Mutating a minibinder against a Ralstonia GntR C-terminal domain-containing protein

The target was a GntR C-terminal domain-containing protein from Ralstonia.

Target sequence: MQKFTRGKHLSPSPGGGARRQRRLPDHRSARDVRHDVRAAAGGAAAGAGAAALLEPAYRLDACAIERLRAAEHHLLAGGIETDTADQLHDRGVRFHESLVEASGNAFFIDTIRRVNRVRRLLSYRSMQHRERYPEHARQHLHILDLLARERNEAASDMMRAHLRHTLDAITNIASILEP

Starting binder sequence: EEEEEEEEELLIALLEFLFDLYKEFRKSSLSEESQRVFRSEMREEMGRRIKKIGKRSGSDDLERYIRLYRRLR

Predicted structure:
């Protein structure tokens, strides 16, 4: 029932500046969630992503490597322009999870998935910066080259830097867009 | 203002997540090299969050996480 006359009633509207607060899983403002969740995802993702590659049972077969390479080449051949923002985000998530899953280690697999579920909430904020995807794709290809040659320590170092760099860029952009 | 209190609550939830994850890490069966790398990254991330608190915090919950971090092995 709409009350017509209460004057400025709409000012205290529940949507509370952050219409997006009603979309958050629990009780966080959209801006605060973006800053803290990105930071947490970065450190935990970098840790899990780098460490997983060092597990003794790590196994990424040639078929999986070629499939992952093909996905990156699709992006470089124009896919960055034609995919939706959600598709681009999901491809990055699938890349990271695929590499960690090859470790066979339940802790790392669970960790990267938990972190990525939190990061999915951030894609709502339209923080898609397509100009950075060519470099991301080239970094992914470099990591795959190292893994194909079983240079897992080098791949681990590059994965750590890649994940850290990706999160730091997102955090910096959020600071610029929000006061 | 209340924005500062809301940010503090979110930071506390984030620290809780990081410390719970570290607790699970300590119970996990990992190779020594994987443990070293994961431990290093997690401690660095926790440390960055703790330093950020020092500029703005006065709450008992945040002080608790600072003490937990100092004892972290």
């Amino acid at each position: 029932m709409q009350k017509f006359t209460r004057g400025k009633h709409l000012s205290p509207s529940p949507g509370g500046g952050a219409r997006r607060q009603r979309r958050l899983p629990d009780h966080r403002s959209a801006r605060d969630v973006r800053h803290d969740v990105r930071a947490a995802a970065g450190g935990a993702a970098a840790g899990a992503g780098a460490a997983a590659l060092l597990e003794p049972a790590y196994r990424l077969d040639a078929c999986a490597i070629e499939r992952l390479r093909a996905a990156e080449h699709h992006l470089l051949a124009g896919g960055i322009e034609t995919d939706t923002a959600d598709q681009l985000h999901d491809r990055g998530v699938r890349f990271h999870e695929s590499l960690v899953e090859a470790s066979g280690n339940a802790f790392f697999i669970d960790t990267i998935r938990r972190v990525n579920r939190v990061r999915r909430l951030l894609s709502y904020r339209s923080m898609q910066h397509r100009e950075r995807y060519p470099e991301h794709a080239r970094q992914h290809l470099h990591i795959l080259d190292l893994l194909a040659r079983e240079r897992n320590e080098a791949a681990s170092d590059m994965m750590r830097a890649h994940l850290r760099h990706t999160l730091d860029a997102i955090t910096n952009i959020a600071s610029i867009l929000e006061p | 203002e209340e924005e500062e209190e809301e940010e503090e609550e979110l930071l506390i939830a984030l620290l809780e997540f990081l410390f719970d994850l570290y607790k699970e890490f300590r119970k996990s069966s990992l190779s020594e090299e994987s443990q070293r790398v994961f431990r290093s990254e997690m401690r660095e991330e926790m440390g960055r969050r703790i330093k950020k608190i020092g500029k703005r915090s006065g709450s008992d919950d945040l002080e608790r996480y600072i003490r937990l971090y100092r004892r972290l092995r």

All structures were predicted, and each mutation's effect on binding was computed from them rather than measured.

1. Changing binder glutamate 7 to leucine in the first helix and serine 31 to glycine in the following loop was predicted to stabilize the complex. Glu7 had only grazed target Arg31, whereas Leu7 lay against target Ala30 and Val33, a nonpolar patch suited to leucine. Gly31 kept the backbone hydrogen bond to target Glu55 but gave up serine's side-chain bond to it and the contact with target Pro56. The binder also shifted, and neither mutation was tested alone. This mutant became the current lead.

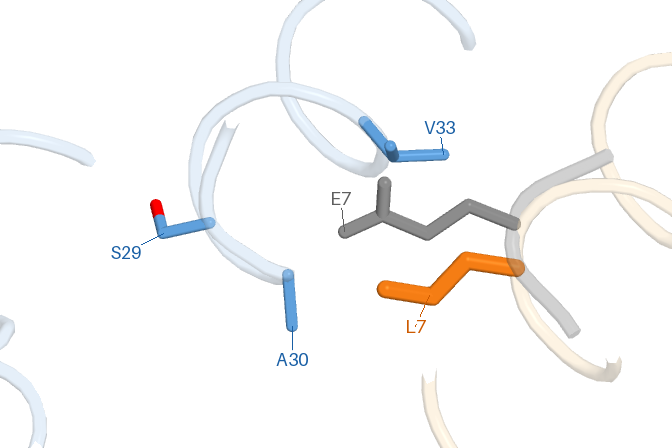
Glutamate 7 to leucine near target Ala30 and Val33, with the old binder overlaid on the new pose, the old side chain gray, the new one orange and target residues blue. These views use one predicted model apiece and draw its polar contacts as dashes; some don't hold up in repeat predictions, and the text doesn't count them.

2. The calculation disfavored alanine 13 to aspartate combined with glutamate 24 to arginine, both in the first helix. Position 13 had no lasting target contact in either form. Arg24 still touched target Phe107 and formed a salt bridge with target Asp110, but it put a positive charge beside target Arg114, the former partner of Glu24. Binder Asp20 paired with Arg114 instead. Both mutations were dropped.

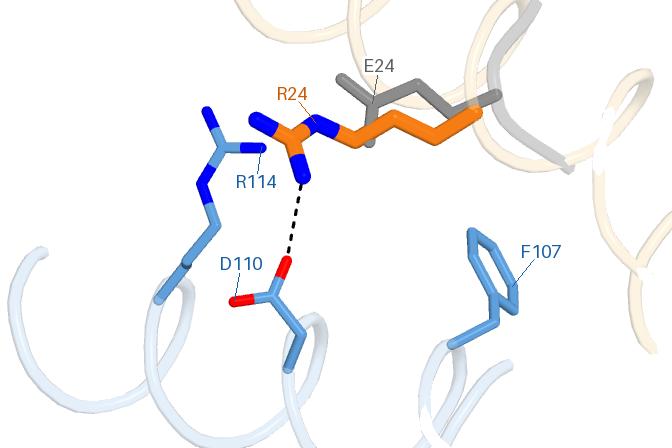
Glutamate 24 to arginine near target Phe107, Asp110 and Arg114, with the old binder overlaid on the new pose.

3. Glutamate 24 to arginine alone was also disfavored and discarded. The same exchange of salt bridges occurred, so Asp13 was not needed for a loss. In this setting, the new pairings apparently failed to repay the cost of turning attraction to target Arg114 into repulsion.

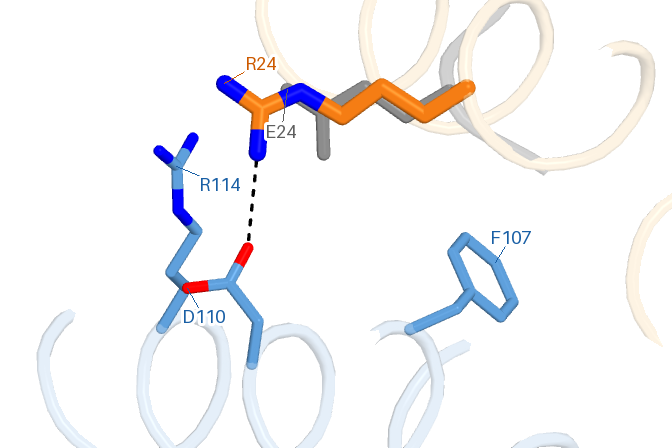
Glutamate 24 to arginine beside target Phe107, Asp110 and Arg114.

4. Leucine 18 to phenylalanine in the first helix, with arginine 49 to glutamine in the second, was predicted to destabilize the complex. The larger Phe18 rested on target Ala40, which leucine had only brushed. Gln49 also touched Ala40 but, being neutral, lost arginine's salt bridge to target Asp36. Either the added bulk or the lost charge could have been responsible, and the current lead stood.

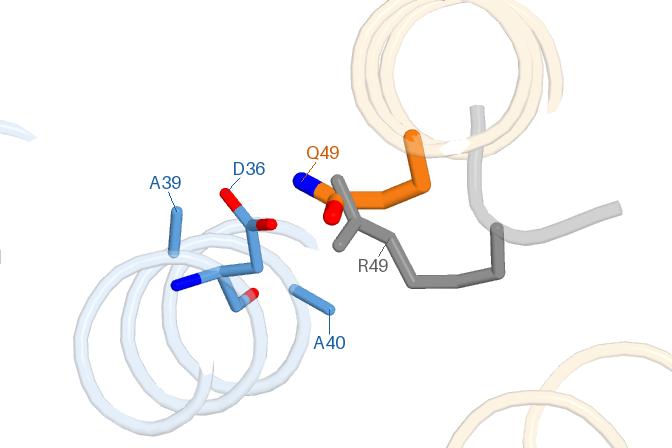
Arginine 49 to glutamine near target Asp36, Ala39 and Ala40.

5. Arginine 48 to phenylalanine, in the second helix, was disfavored by the calculation and set aside. It removed a positive charge near target Arg164, and in the shifted pose binder Glu44 paired with target Arg160. Neither change explained the loss, although the ring found no steady partner and may have been left exposed.

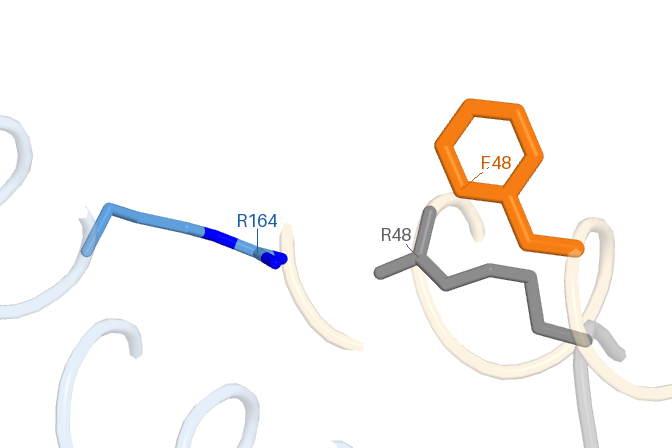
Arginine 48 to phenylalanine near target Arg164.

6. Mutating lysine 52 to alanine in the second helix left predicted stability about the same, and the change was not kept. Lys52 had lain against target Asp36 and formed a salt bridge with it, while the short alanine made no regular contact. That bridge seemed to add little, as is common when water competes for charged groups.

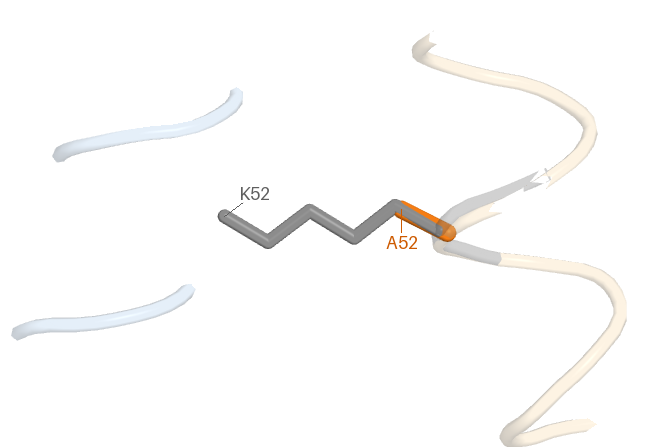
Lysine 52 to alanine, with the old binder overlaid on the new pose and no target residue near enough to draw.

7. The calculation was indifferent to leucine 30 to valine in the loop. Leu30 touched both Phe107 and Phe108 of the target, whereas the shorter valine reached only Phe108. A smaller hydrophobic side chain thus appeared adequate, but the current lead retained leucine.

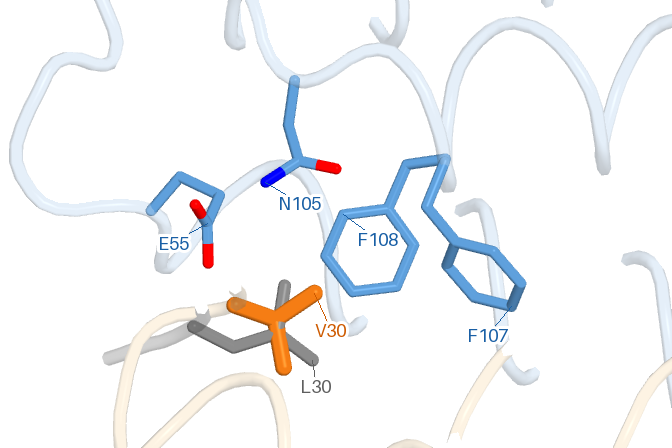
Leucine 30 to valine near target Phe107 and Phe108.

8. Leucine 14 to methionine together with glutamate 24 to arginine, both in the first helix, was favored by the calculation. Met14 covered target Val37 and Ala40, as leucine had. Arg24 lay against target Phe107 and Arg114 despite the like charge, and binder Asp20 took over the salt bridge to Arg114. Since Arg24 alone had been disfavored in the same background, the difference pointed to Met14. Its flexible chain may have fitted better, though its unchanged partners gave no explanation. Both mutations entered the current lead.

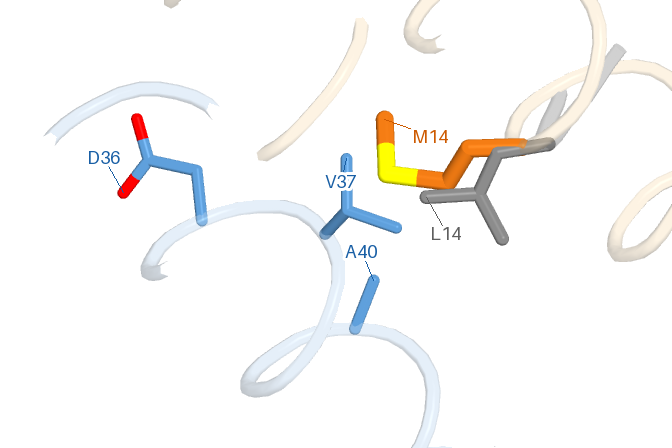
Leucine 14 to methionine near target Asp36, Val37 and Ala40.

9. Phenylalanine 38 to asparagine and glutamate 45 to methionine, in the second helix, were together predicted to destabilize the complex greatly. Phe38 had fitted among target Gly47, Ala48, Phe107 and Phe108, while Glu45 had touched target Ala40 and Gly43 and paired with target Arg164. The mutant could not be placed reliably, so its contacts were unknown. A small polar residue would plausibly suit the aromatic site poorly, but losing the glutamate could also have mattered. Neither mutation was kept.

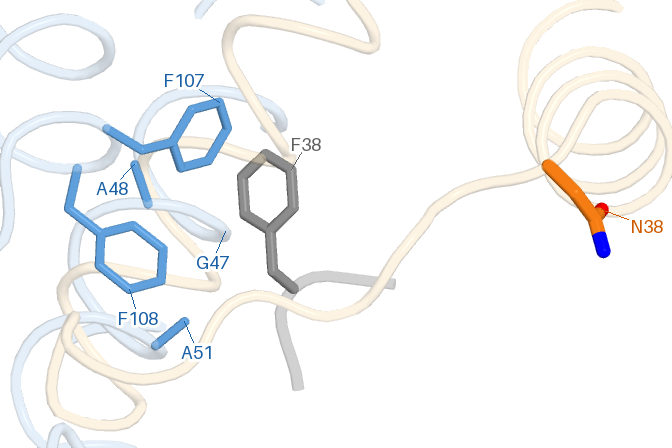
Phenylalanine 38 to asparagine among target Gly47, Ala48, Phe107 and Phe108, with the mutant overlaid on the earlier design's pose.

10. Arginine 48 to phenylalanine, now in a binder carrying Met14 and Arg24, was predicted to stabilize the complex. Here Arg48 had no steady partner, but the ring reached target Leu177. As the binder shifted, its Arg49 met target Ala39 and its Asp20 parted from target Arg114. Finding a hydrophobic neighbor probably accounted for the contrast with mutant 5, showing how a mutation's effect can depend on its background. This mutant became the current lead.

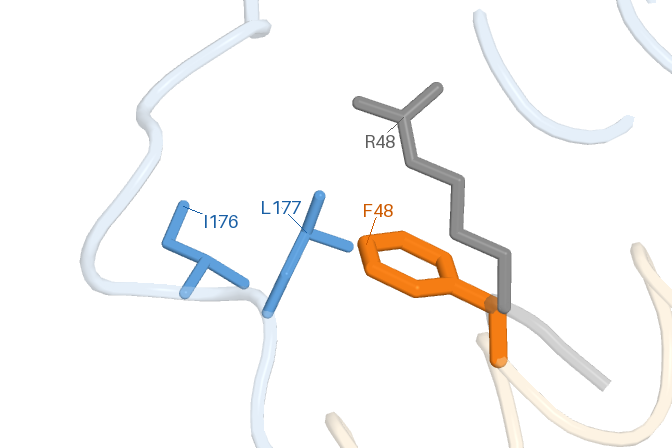
Arginine 48 to phenylalanine near target Ile176 and Leu177.

11. Valine 37 to methionine, in the second helix, made no appreciable difference to the calculation and was not adopted. Both side chains touched target Ala50, Ala51 and Leu54. The extra length brought no new partner, and binder Ser34 no longer nestled against Ala51.

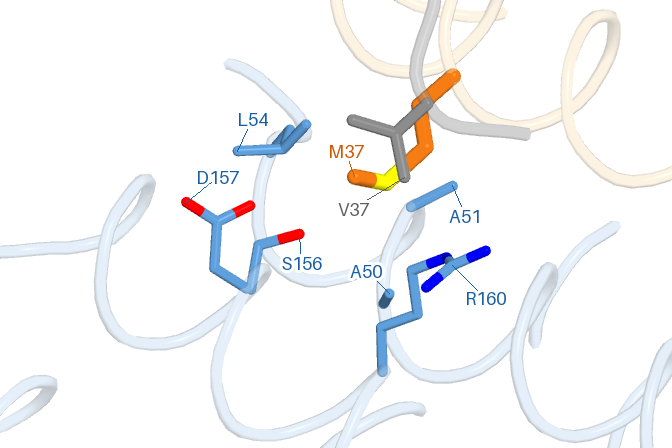
Valine 37 to methionine near target Ala50, Ala51 and Leu54.

12. The calculation strongly disfavored glutamate 16 to aspartate in the first helix. Aspartate kept the charge but, one carbon shorter, lost the contact with target Lys3. The binder moved, and its Leu11 left target Val33. New salt bridges from binder Asp20 and Arg56 to target Arg114 and Asp32, respectively, did not compensate. Reach appeared to matter, although the contacts hardly explained so large a loss. Glu16 stayed.

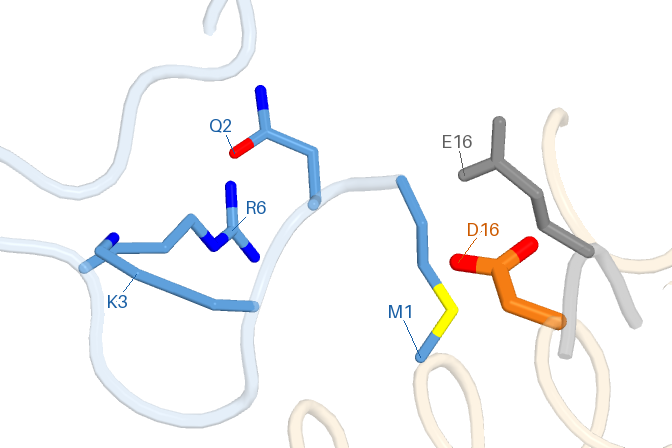
Glutamate 16 to aspartate near target Lys3 and Arg6.

13. A large destabilization was predicted for leucine 11 to arginine in the first helix with glutamate 45 to isoleucine in the second. Arg11 still touched target Val33 but brought a charge to that nonpolar surface. Ile45 kept the contact with target Gly43 and lost that with target Ala40. The two effects could not be separated, and the mutant was discarded.

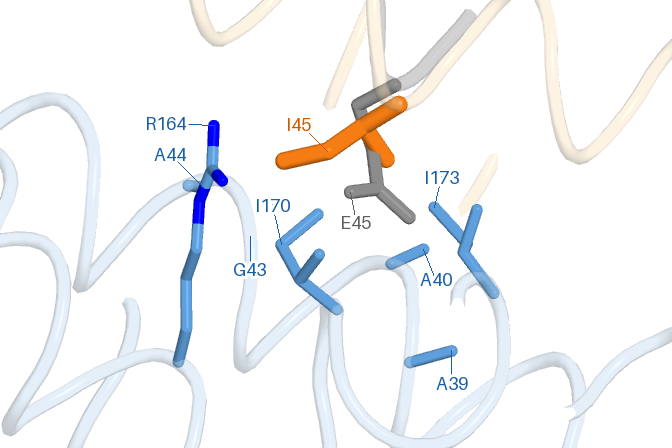
Glutamate 45 to isoleucine near target Ala40, Gly43 and Arg164.

14. Glutamate 5 to serine, early in the first helix, was computed to be about neutral. Neither residue engaged the target consistently, which fitted the result, although binder Lys52 lay less closely against target Asp36. The current lead was unchanged.

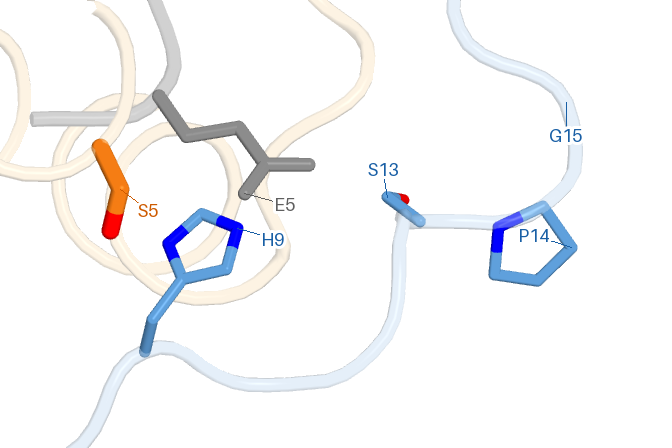
Glutamate 5 to serine near target His9, Ser13 and Pro14.

15. Predicted stability scarcely changed with glutamate 4 to aspartate, also in the first helix. Glu4 had no regular partner, while Asp4 met target Pro25 in a shifted pose. This contact between a charged group and a nonpolar ring seemed worth little, and the mutation was not retained.

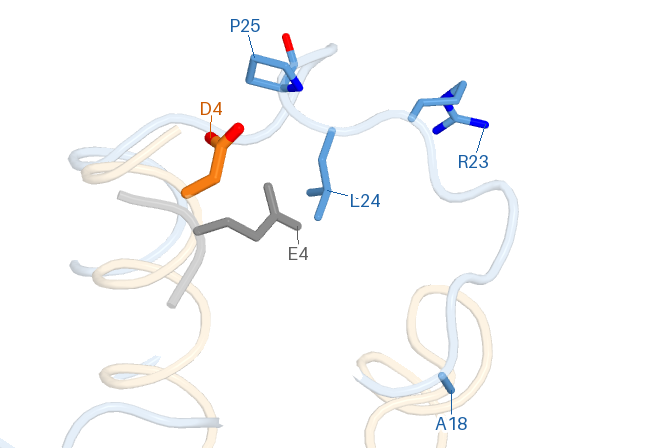
Glutamate 4 to aspartate near target Arg23, Leu24 and Pro25.

16. Combining leucine 30 to valine with glutamate 45 to isoleucine was strongly disfavored by the calculation. Val30 again lost target Phe107. Ile45 kept target Ala40 and Gly43, but binder Met42 left target Ala44, and binder Arg49 left target Ala39 and Ala40. Because Val30 had been neutral in an earlier background, suspicion fell on the branched, uncharged isoleucine, which may have unseated the second helix. It was never tested alone, however. The current lead stood.

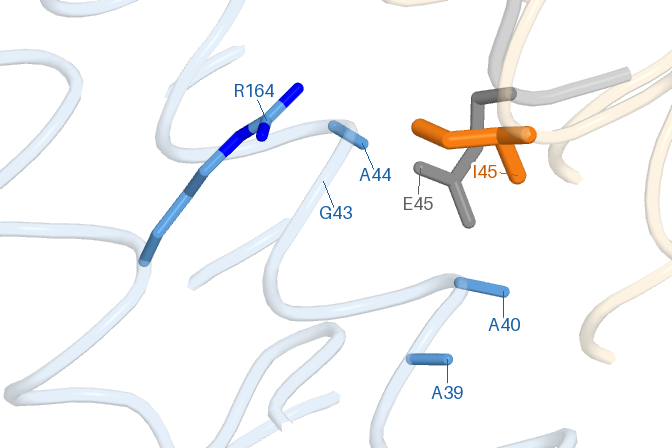
Glutamate 45 to isoleucine beside target Ala39, Ala40, Gly43 and Ala44.

17. Arginine 49 to methionine, in the second helix, was neither favored nor disfavored, and was not kept. Met49 held on to target Ala40 but not Ala39. Binder Phe38 and Phe48 gained target Thr111 and Asp36, respectively, while binder Glu45 lost Ala40. Arg49 formed no salt bridge in this lead, so methionine may simply have stood in for its hydrocarbon stem.

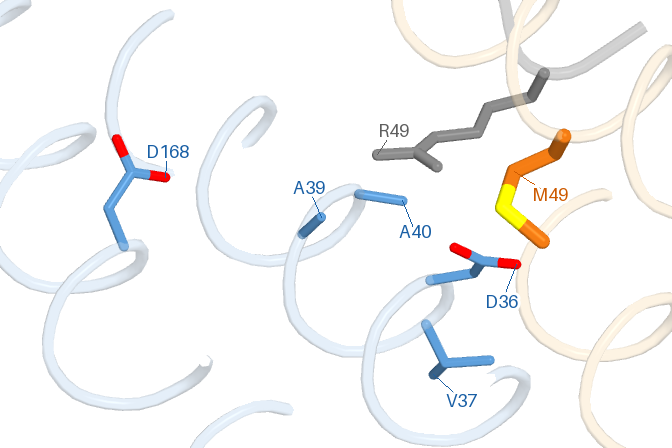
Arginine 49 to methionine near target Asp36, Ala39 and Ala40.

The best design was mutant 10, which carried Leu7, Met14, Arg24, Gly31 and Phe48 and was predicted to form a far more stable complex than the starting binder.

Final sequence: EEEEEELEELLIAMLEFLFDLYKRFRKSSLGEESQRVFRSEMREEMGFRIKKIGKRSGSDDLERYIRLYRRLR

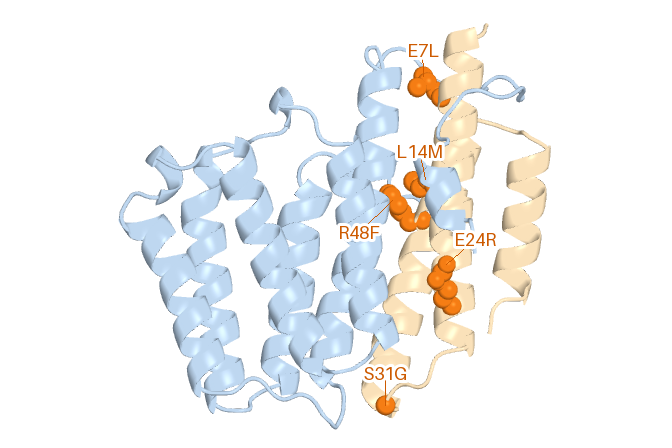
The final complex, with the target pale blue, the binder pale orange and side chains that differ from the start as orange spheres.

Overall, the predictions favored nonpolar side chains at binder positions 7, 10, 11, 14 and 18, facing target Ala30, Val33, Val37 and Ala40. Binder Phe25, Leu30 and Phe38 gathered around target Phe107 and Phe108, and the backbone at binder position 31 bonded to target Glu55. Binder Glu41 supplied a negative charge for target Arg160 and Arg164. Phe48 was favored only when it reached target Leu177, and Arg24 only alongside Met14. Binder positions 4, 5, 30, 37, 49 and 52 each tolerated a substitution. The calculations argued against shortening Glu16 and, with less certainty because the mutations came in pairs, against a hydrophobic replacement for Glu45, a small polar residue at 38, a charge at 11, or Phe18 combined with Gln49.